# A nanobody against a Bacteroidales prolyl isomerase

The site on this peptidyl-prolyl cis-trans isomerase from Bacteroidales posed a problem of mixed chemistry. Aromatic and aliphatic side chains lay close to carboxylates and exposed backbone, so a binder had to cover nonpolar surface without leaving buried polar groups unpartnered.

The target sequence: MYYRKKQKRPNPYKEANEAFLEAKAREEGIVALDNGVLYKVLEKGGGTRTPTPRGIVYVHYTGRLIDGTVFDTTEGEALPALFRVNELIMGWQIALTRMHEGDTWEVYIPAKWAYGATKMDDIPAYSTLVFTMTLVKIER

The starting nanobody, a VHH of 116 residues: EVQLVESGGGQVETGGSLRLSCQASGSTSRINSMAWFRQRPGKEREFVATIYLLVDLPTYGSSVKGRFTISRDNAKSTVYLQMNSLKPEDTAVYYCYAKMFGGKSWGQGTQVTVSS

Backbone model:
Amino acid sequence: MYYRKKQKRPNPYKEANEAFLEAKAREEGIVALDNGVLYKVLEKGGGTRTPTPRGIVYVHYTGRLIDGTVFDTTEGEALPALFRVNELIMGWQIALTRMHEGDTWEVYIPAKWAYGATKMDDIPAYSTLVFTMTLVKIER
Amino acid sequence: EVQLVESGGGQVETGGSLRLSCQASGSTSRINSMAWFRQRPGKEREFVATIYLLVDLPTYGSSVKGRFTISRDNAKSTVYLQMNSLKPEDTAVYYCYAKMFGGKSWGQGTQVTVSS
Repeated sequence: MYYRKKQKRPNPYKEANEAFLEAKAREEGIVALDNGVLYKVLEKGGGTRTPTPRGIVYVHYTGRLIDGTVFDTTEGEALPALFRVNELIMGWQIALTRMHEGDTWEVYIPAKWAYGATKMDDIPAYSTLVFTMTLVKIER
Repeated sequence: EVQLVESGGGQVETGGSLRLSCQASGSTSRINSMAWFRQRPGKEREFVATIYLLVDLPTYGSSVKGRFTISRDNAKSTVYLQMNSLKPEDTAVYYCYAKMFGGKSWGQGTQVTVSS
């Protein structure tokens, strides 16, 4: 028992980001994972391989906030970005380990699997992140 | 947060060689790839070469493949562009580029002029 009451403060931004996920989860074509990550398959690739956590992958992506503001993109780049899967935010790891080569997904990542309560450059605290992601190739 | 400084540009005759350098400073541990782009007179900026730092894997634009080599100094955050068999159409401002997750940086460019 606490001797002082916890203060409750409204956080409209946090609430809006949570409401966005709740609304998104009801849309047609959305797959909801048990961990709270949502995705929609935009295009199926022809590949059969799925990345492992220690794998290295080539990814084209665009990342947006819930209002559509782009905070990062490979659009206009000649080449995709290259990543080791287990060094990425957990929401990406969850998505990539379920994708096959050539897949394009739209992925909706709750803040807890991204940056949580931490503000990052152009990403406010408590942001739901929306990524369009193409798994271009699995290097290893 | 990452600063890039190019050097090594200059004037050379057709068939000659030049080596460009790009020194990165700042938060260099977060760099995903480093690349060279160029802007020829009256043209849009175009891709020349990139190297993925995680695996030291180079990739080249079709117009320079076999003539240019991108490499890096493992001890420093420096990449190089070795340009051989230069042609007048390689005349351009060459830009160093670094991509990080959540960010990107461009250098100020270095002029390469290839005379007939």

All structures and changes in binding came from a predictive model, and none was measured. Residues are numbered sequentially along each chain, not by an antibody scheme. At each step, a script edited the best design so far, the incumbent.

## The aromatic pocket and its surroundings

Step 1 combined Y97N and F101R in CDR3, and the variant ranked far worse. The binder's Y97 had hydrogen-bonded to target E77, while F101 had occupied a pocket lined by target Y61, F83, W92 and F131. The model could not place the variant reliably. A charged group probably suited that aromatic pocket poorly, although the shorter side chain at 97 may also have mattered.

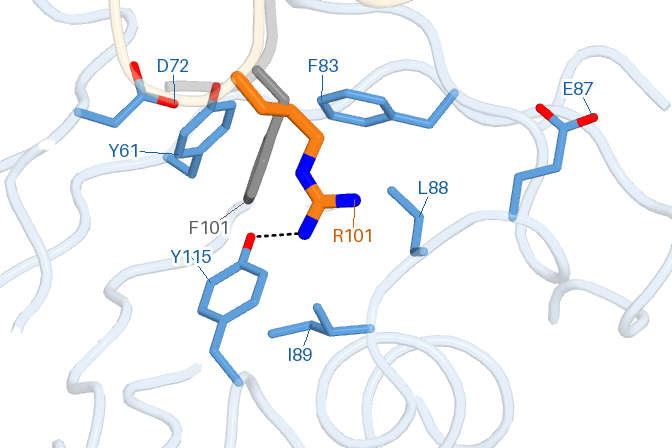
F101R is shown near target Y61, F83, E87 and L88, with the old side chain gray, the new one orange and target residues blue. In every panel, a dashed line is a polar contact in that particular model; the text goes by what most predictions agree on, which may be fewer bonds.

Step 2, Y52F in CDR2 with K99E in CDR3, sent computed binding sharply down. The binder's Y52 had rested on target Y58, A81 and L82 and hydrogen-bonded to the P80 backbone, and its K99 had formed a salt bridge with target D72. No dependable pose emerged, but removing the hydroxyl and facing one acid toward another were both plausible costs.

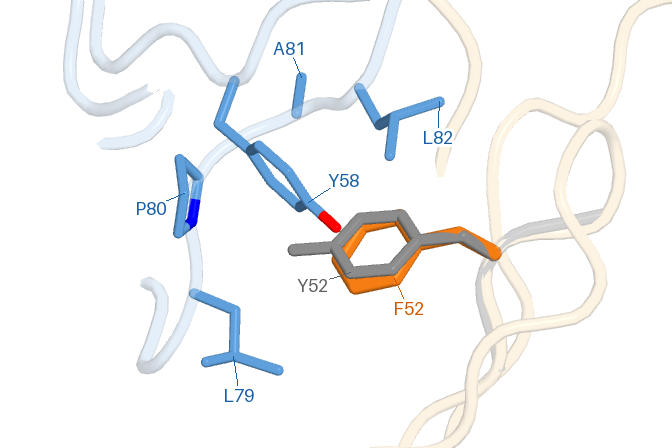
Y52F is laid onto the earlier design's pose, beside target Y58, P80 and L82.

Step 3 paired V55I in CDR2 with G103S in CDR3 and ranked far better. Valine had only grazed target I56 and L82, whereas the longer isoleucine lay against L82 and E139. The serine made marginal contact with target D72 and D121, and the binder's R30 gained a salt bridge to D121. Closer packing and the new ion pair may both have helped. Both edits entered the incumbent.

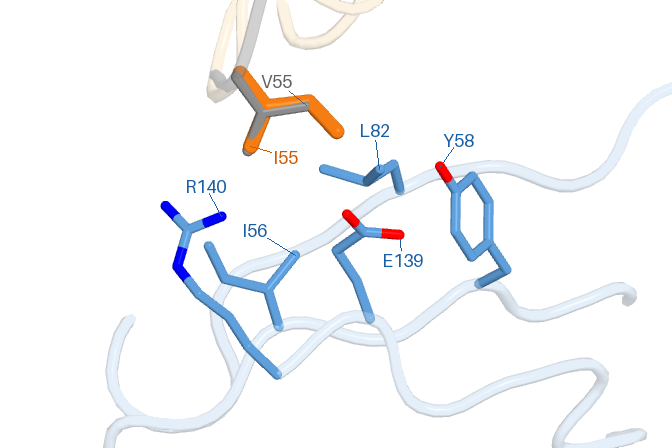
V55I is shown with target I56, L82 and E139.

Step 4 introduced Y97L and G102K in CDR3 and was predicted to impair binding greatly. Leucine lost the tyrosine's hydrogen bond to target E77 and found no lasting partner. The lysine kept the backbone hydrogen bond to target D72, touched F71, M120 and I123, and paired with D121. Elsewhere, binder K99 gained a bridge to target E77, but R30 lost its bridge and N32 its bond to the target's L82 backbone. The new contacts apparently did not repay these losses.

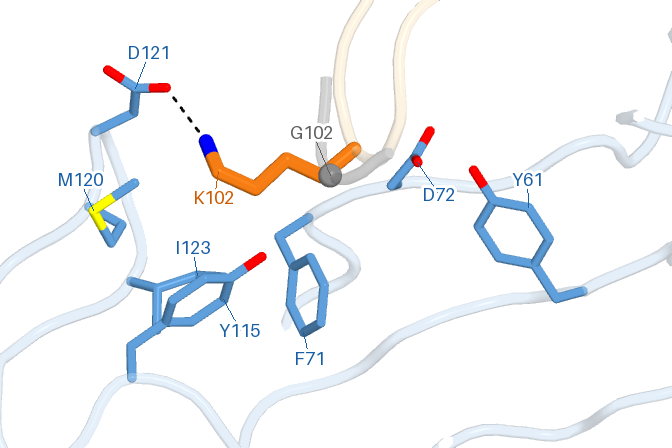
G102K is shown among target F71, D72, M120, D121 and I123.

## The exposed strand and the tip of CDR3

Step 5, N32F in CDR1 with L54G in CDR2, was far inferior by the score. The binder's N32 had bonded to the backbone of target L82 and touched F83, while L54 had covered target I56, L82 and R84. The variant's placement was uncertain. Phenylalanine offers no side-chain hydrogen bond and glycine no side chain, so both edits may have loosened the hold on this strand.

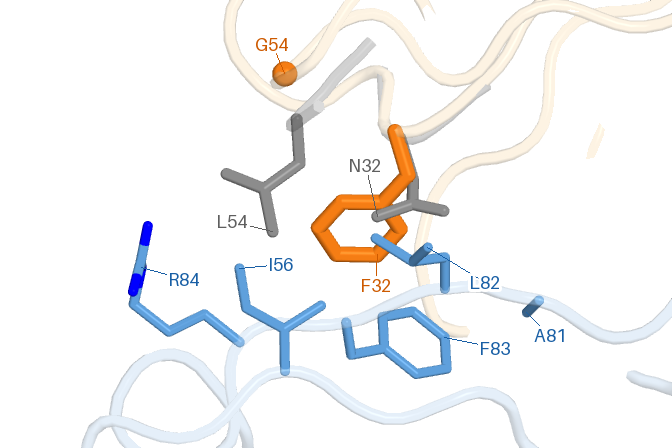
L54G and N32F are laid onto the earlier design's pose, near target I56, L82, F83 and R84.

With N32T and G102F in step 6, computed binding went up. Threonine kept the contact with target F83 but lost the backbone bond. Glycine 102 had offered only a backbone bond to target D72, whereas the new ring entered the pocket among target Y61, L88, I89, W92 and F131. The loop's contacts shifted around it: binder F101 now lay at the rim by target E87, S103 took over the backbone bond to D72, and K104 paired with that acid. Filling the pocket from position 102 was a likely benefit, though it was not tested alone. Both edits were carried forward.

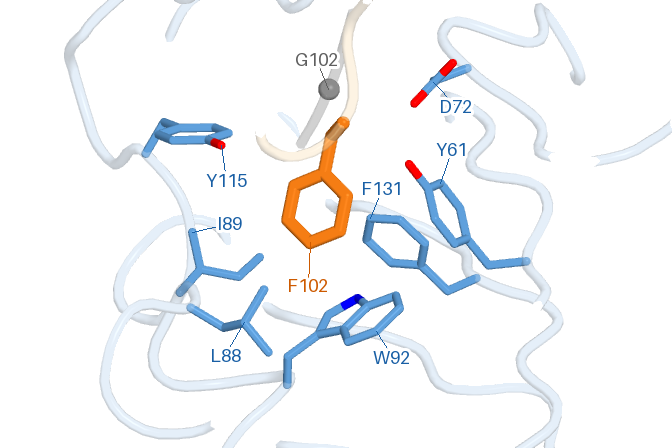
G102F is shown with target Y61, L88, I89, W92 and F131.

Step 7 made Y52I and F102L, and ranked far worse. Isoleucine retained target L82 but lost Y58 and the bond to P80, and the binder's framework residues F47 and T50 came away from target L79. Leucine still reached the pocket's aromatic walls. The damage therefore seemed to lie mainly around CDR2, where a short, branched side chain could not span the surface that tyrosine had covered.

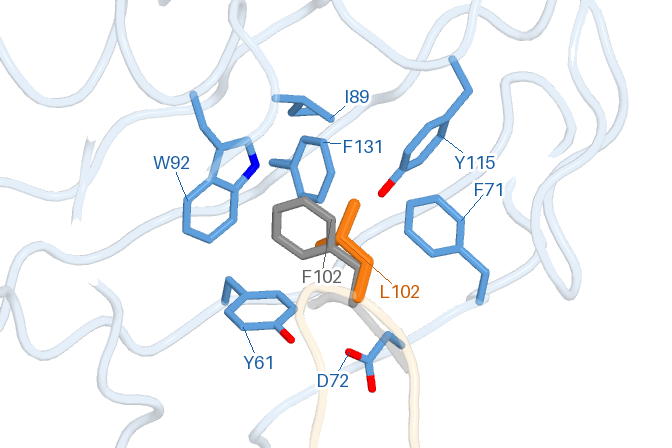
F102L is shown with target Y61, F71, W92, Y115 and F131.

Step 8, L54I with S103R, was inferior by the score. In CDR2, isoleucine kept target I56 and exchanged R84 for L82 and F83. In CDR3, arginine preserved the backbone bond to target D72 and replaced serine's hydrogen bond to D121 with a salt bridge. These reasonable-looking contacts did not explain the decline.

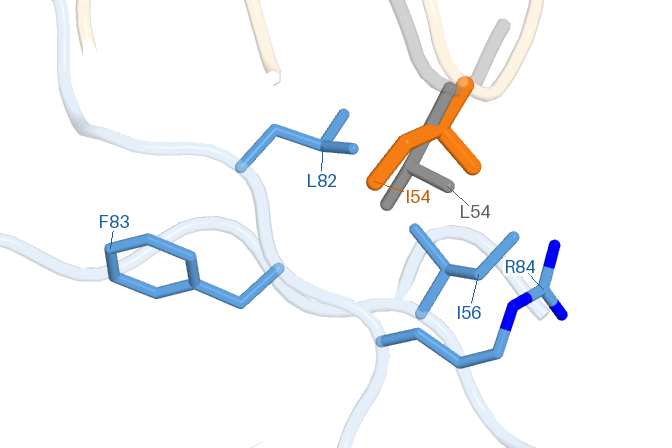
L54I is shown beside target I56, L82, F83 and R84.

Step 9 joined F101R to F102L and left computed binding essentially unchanged. Arginine lay along target F83, E87 and L88 as phenylalanine had, adding a salt bridge to E87, while leucine retained most of the pocket contacts. The contrast with step 1 suggested that position 101 could accept a charge once its neighbor filled the pocket, although the accompanying edits differed. The incumbent was retained.

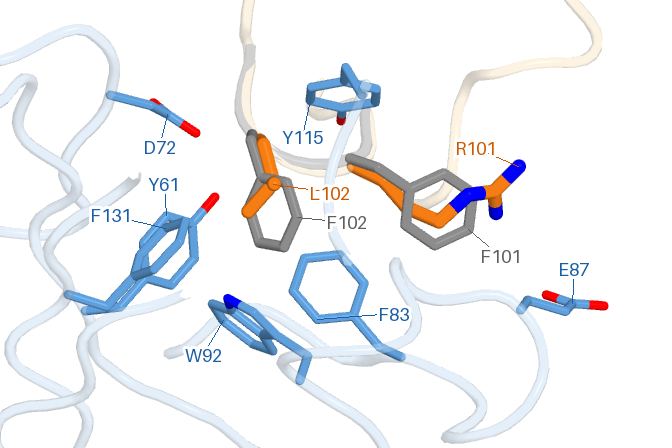
F102L and F101R are shown with target Y61, F83, E87, W92 and F131.

## The acidic patch and its neighbors

Step 10, R30H in CDR1 with K99Y in CDR3, was predicted to impair binding severely. Histidine made no persistent contact where arginine had paired with target D121. Tyrosine kept lysine's hydrogen bond to target Y61 and reached A81 and F83, but gave up the salt bridge to D72. Added packing seemed a poor substitute for positive charge beside these acids.

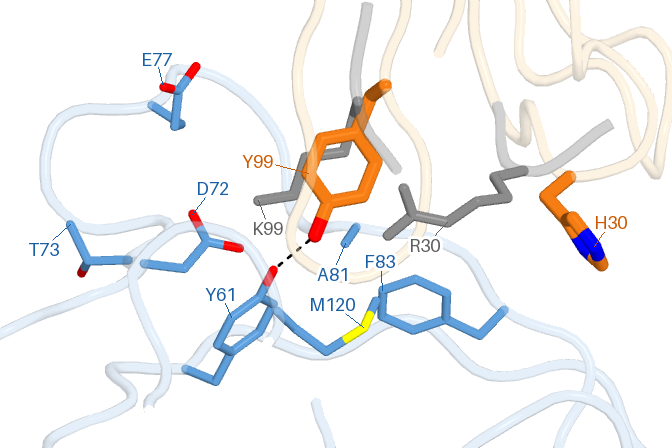
K99Y and R30H are shown with target Y61, D72, A81, F83 and M120.

In step 11, Y52R and S103Y drove computed binding far down. Arginine still bonded to the target's P80 backbone but lost Y58, and binder F47 and T50 again left target L79. Tyrosine 103 leaned on target D121 without serine's hydrogen bonds to D72 and D121. Either loss could have been responsible, and keeping the P80 bond was not enough to offset them.

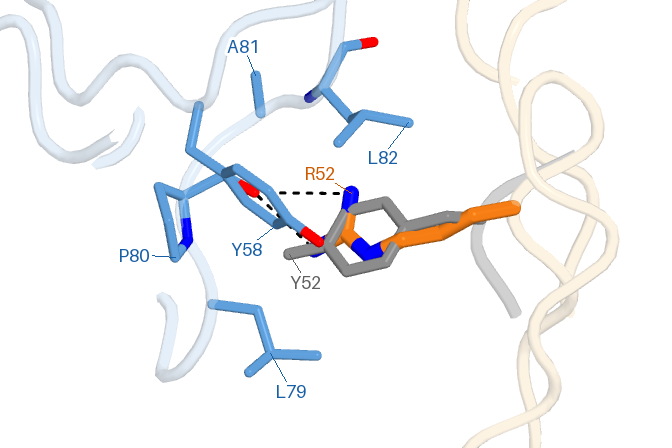
Y52R is shown beside target Y58, L79, P80 and L82.

Step 12 brought K99R and F101P into CDR3 and proved superior by the score. Arginine kept the links to target Y61 and D72, added a salt bridge to E77 and a hydrogen bond to the T73 backbone, and lay against A81 and F83. Its broad guanidinium group can serve more acceptors at once than lysine's amine. Proline stayed on target F83 and L88 and may have stiffened the loop. Although binder K104 lost its bridge to target D72, this variant became the incumbent.

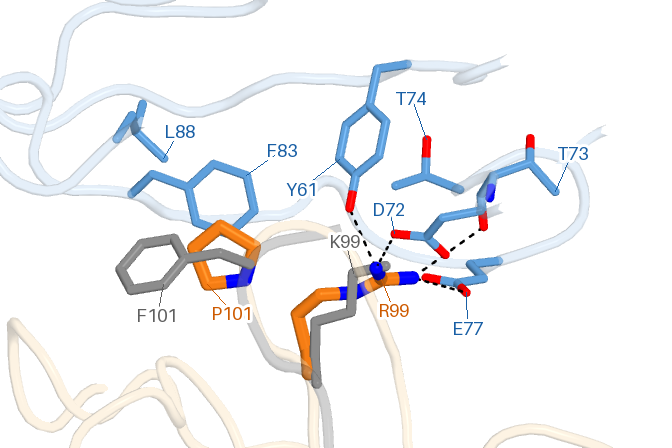
K99R and F101P are shown with target Y61, D72, T73, E77, F83 and L88.

Step 13 applied the reversions R99K and F102G, and ranked far worse. Lysine held only target Y61 and D72, and glycine merely brushed D72 and Y115. The design had lost both arginine's wider polar network and the ring that filled the pocket, and the two costs could not be separated.

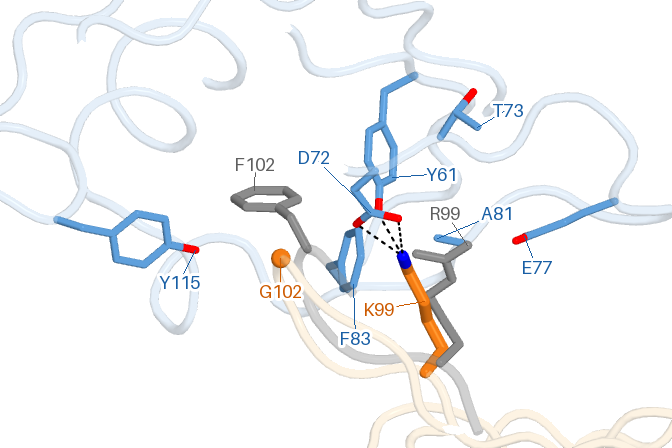
R99K and F102G are shown with target Y61, D72, E77, F83 and Y115.

## The CDR2 face and the adjoining loops

Step 14, Y52L with F102L, lowered computed binding. Leucine 52 preserved the packing against target Y58, L79 and L82 but could not bond to P80. Leucine 102 remained in the pocket, trading target F83 for Y115 and adding a backbone bond to Y61. Since F102L had been tolerated in step 9, albeit in a different setting, suspicion fell mainly on the loss of tyrosine.

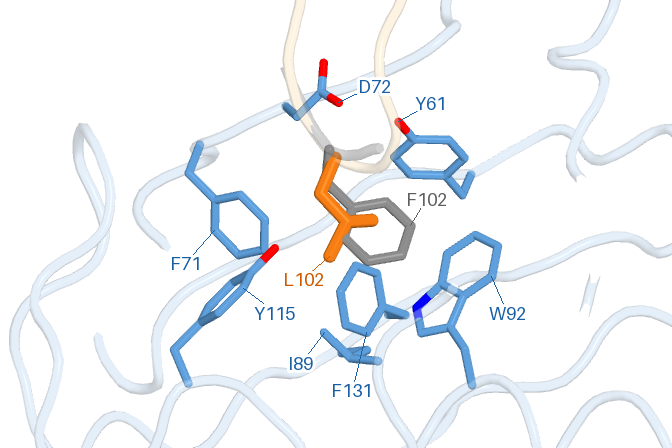
F102L is shown among target Y61, I89, W92, Y115 and F131.

Step 15 combined T32W in CDR1 with R99K and was far inferior by the score. In this incumbent, threonine had bonded to the backbone of target L82. Tryptophan spread across target L82, F83, R84 and E87 but lacked that bond, while lysine again gave up T73, E77, A81 and F83. Broader coverage apparently did not compensate for the missing polar interactions.

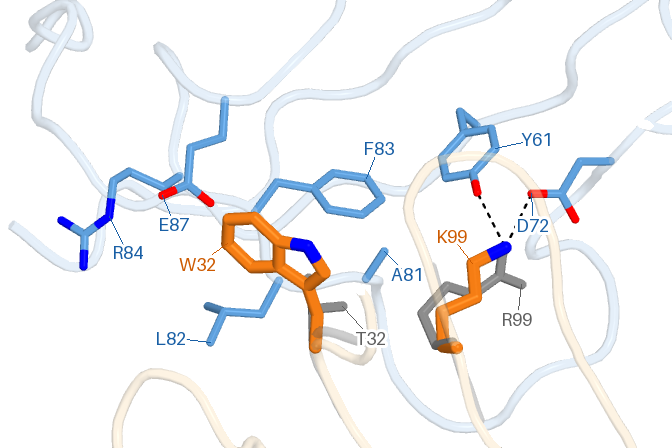
R99K and T32W are shown with target Y61, D72, L82, F83, R84 and E87.

With Y52V and I55V, both in CDR2, step 16 ranked far worse. Valine 52 touched only target L82, and valine 55 exchanged target L82 and E139 for I56. The binder's T50 also lost target L79, while L54 and F102 both lost target F83. Shrinking these side chains seemed to disturb packing well beyond the edited positions.

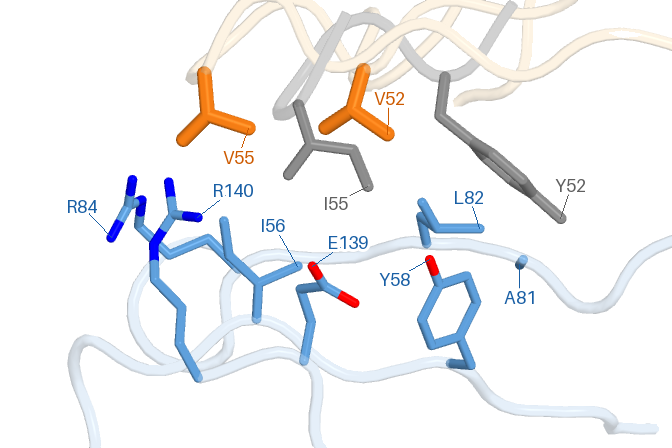
Y52V and I55V are shown with target I56, Y58, L82 and E139.

Step 17, Y52L with I55V, was predicted to impair binding, though less severely. Leucine held target Y58 and L82 but lost L79 and the P80 bond, and valine kept L82 without E139. This variant differed from that of step 16 only at position 52, so leucine was the better substitute there, probably because it still reached target Y58.

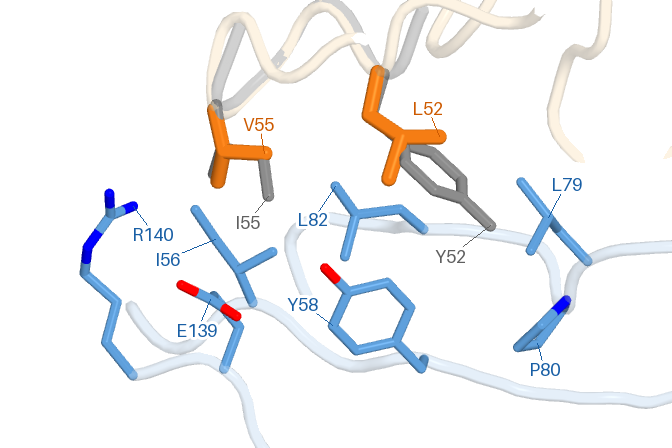
Y52L and I55V are shown with target Y58, L79, P80, L82 and E139.

## The interface as a whole

The best design was the incumbent from step 12, which carried N32T, V55I, K99R, F101P, G102F and G103S. It ranked far better than the starting nanobody, and its interface was predicted with confidence.

Its sequence: EVQLVESGGGQVETGGSLRLSCQASGSTSRITSMAWFRQRPGKEREFVATIYLLIDLPTYGSSVKGRFTISRDNAKSTVYLQMNSLKPEDTAVYYCYARMPFSKSWGQGTQVTVSS

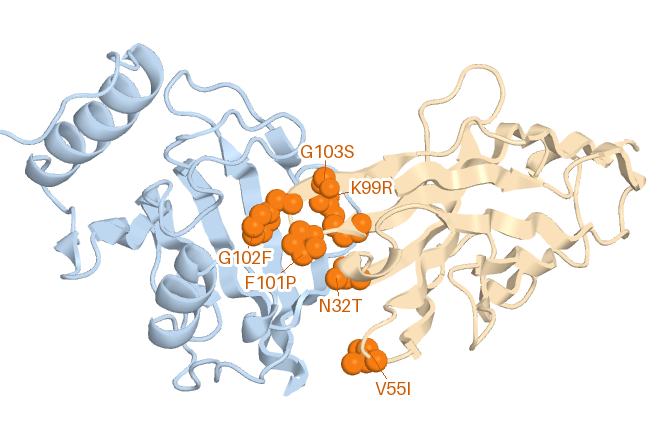
The whole final complex is shown with the target pale blue, the binder pale orange and the side chains that differ from the start as orange spheres.

The predictions favored a large nonpolar side chain at binder position 102, in the pocket formed by target Y61, F83, I89, W92 and F131. Phenylalanine served, and leucine was tolerated in one pairing. With the pocket filled, position 101 could vary, and the best design had proline there. Beside target D72 and E77, the favored arrangement was arginine at 99, supported by hydrogen bonds from Y97 and the S103 backbone and by a salt bridge from K104.

Along the target's L79 to R84 stretch, the predictions favored tyrosine at binder position 52, which combined broad packing with a bond to the target backbone. Every variant that replaced it ranked lower. Binder L54 and I55 extended the nonpolar cover, the small polar T32 bonded to the strand, and F47, T50 and T59 rested on target L79.

Because edits came in pairs, most preferences for single residues remain inferences. With that caution, the predictions argued against emptying the pocket, removing the positive charge at 99, shortening the CDR2 side chains, and trading hydrogen bonds to the target backbone for bulk.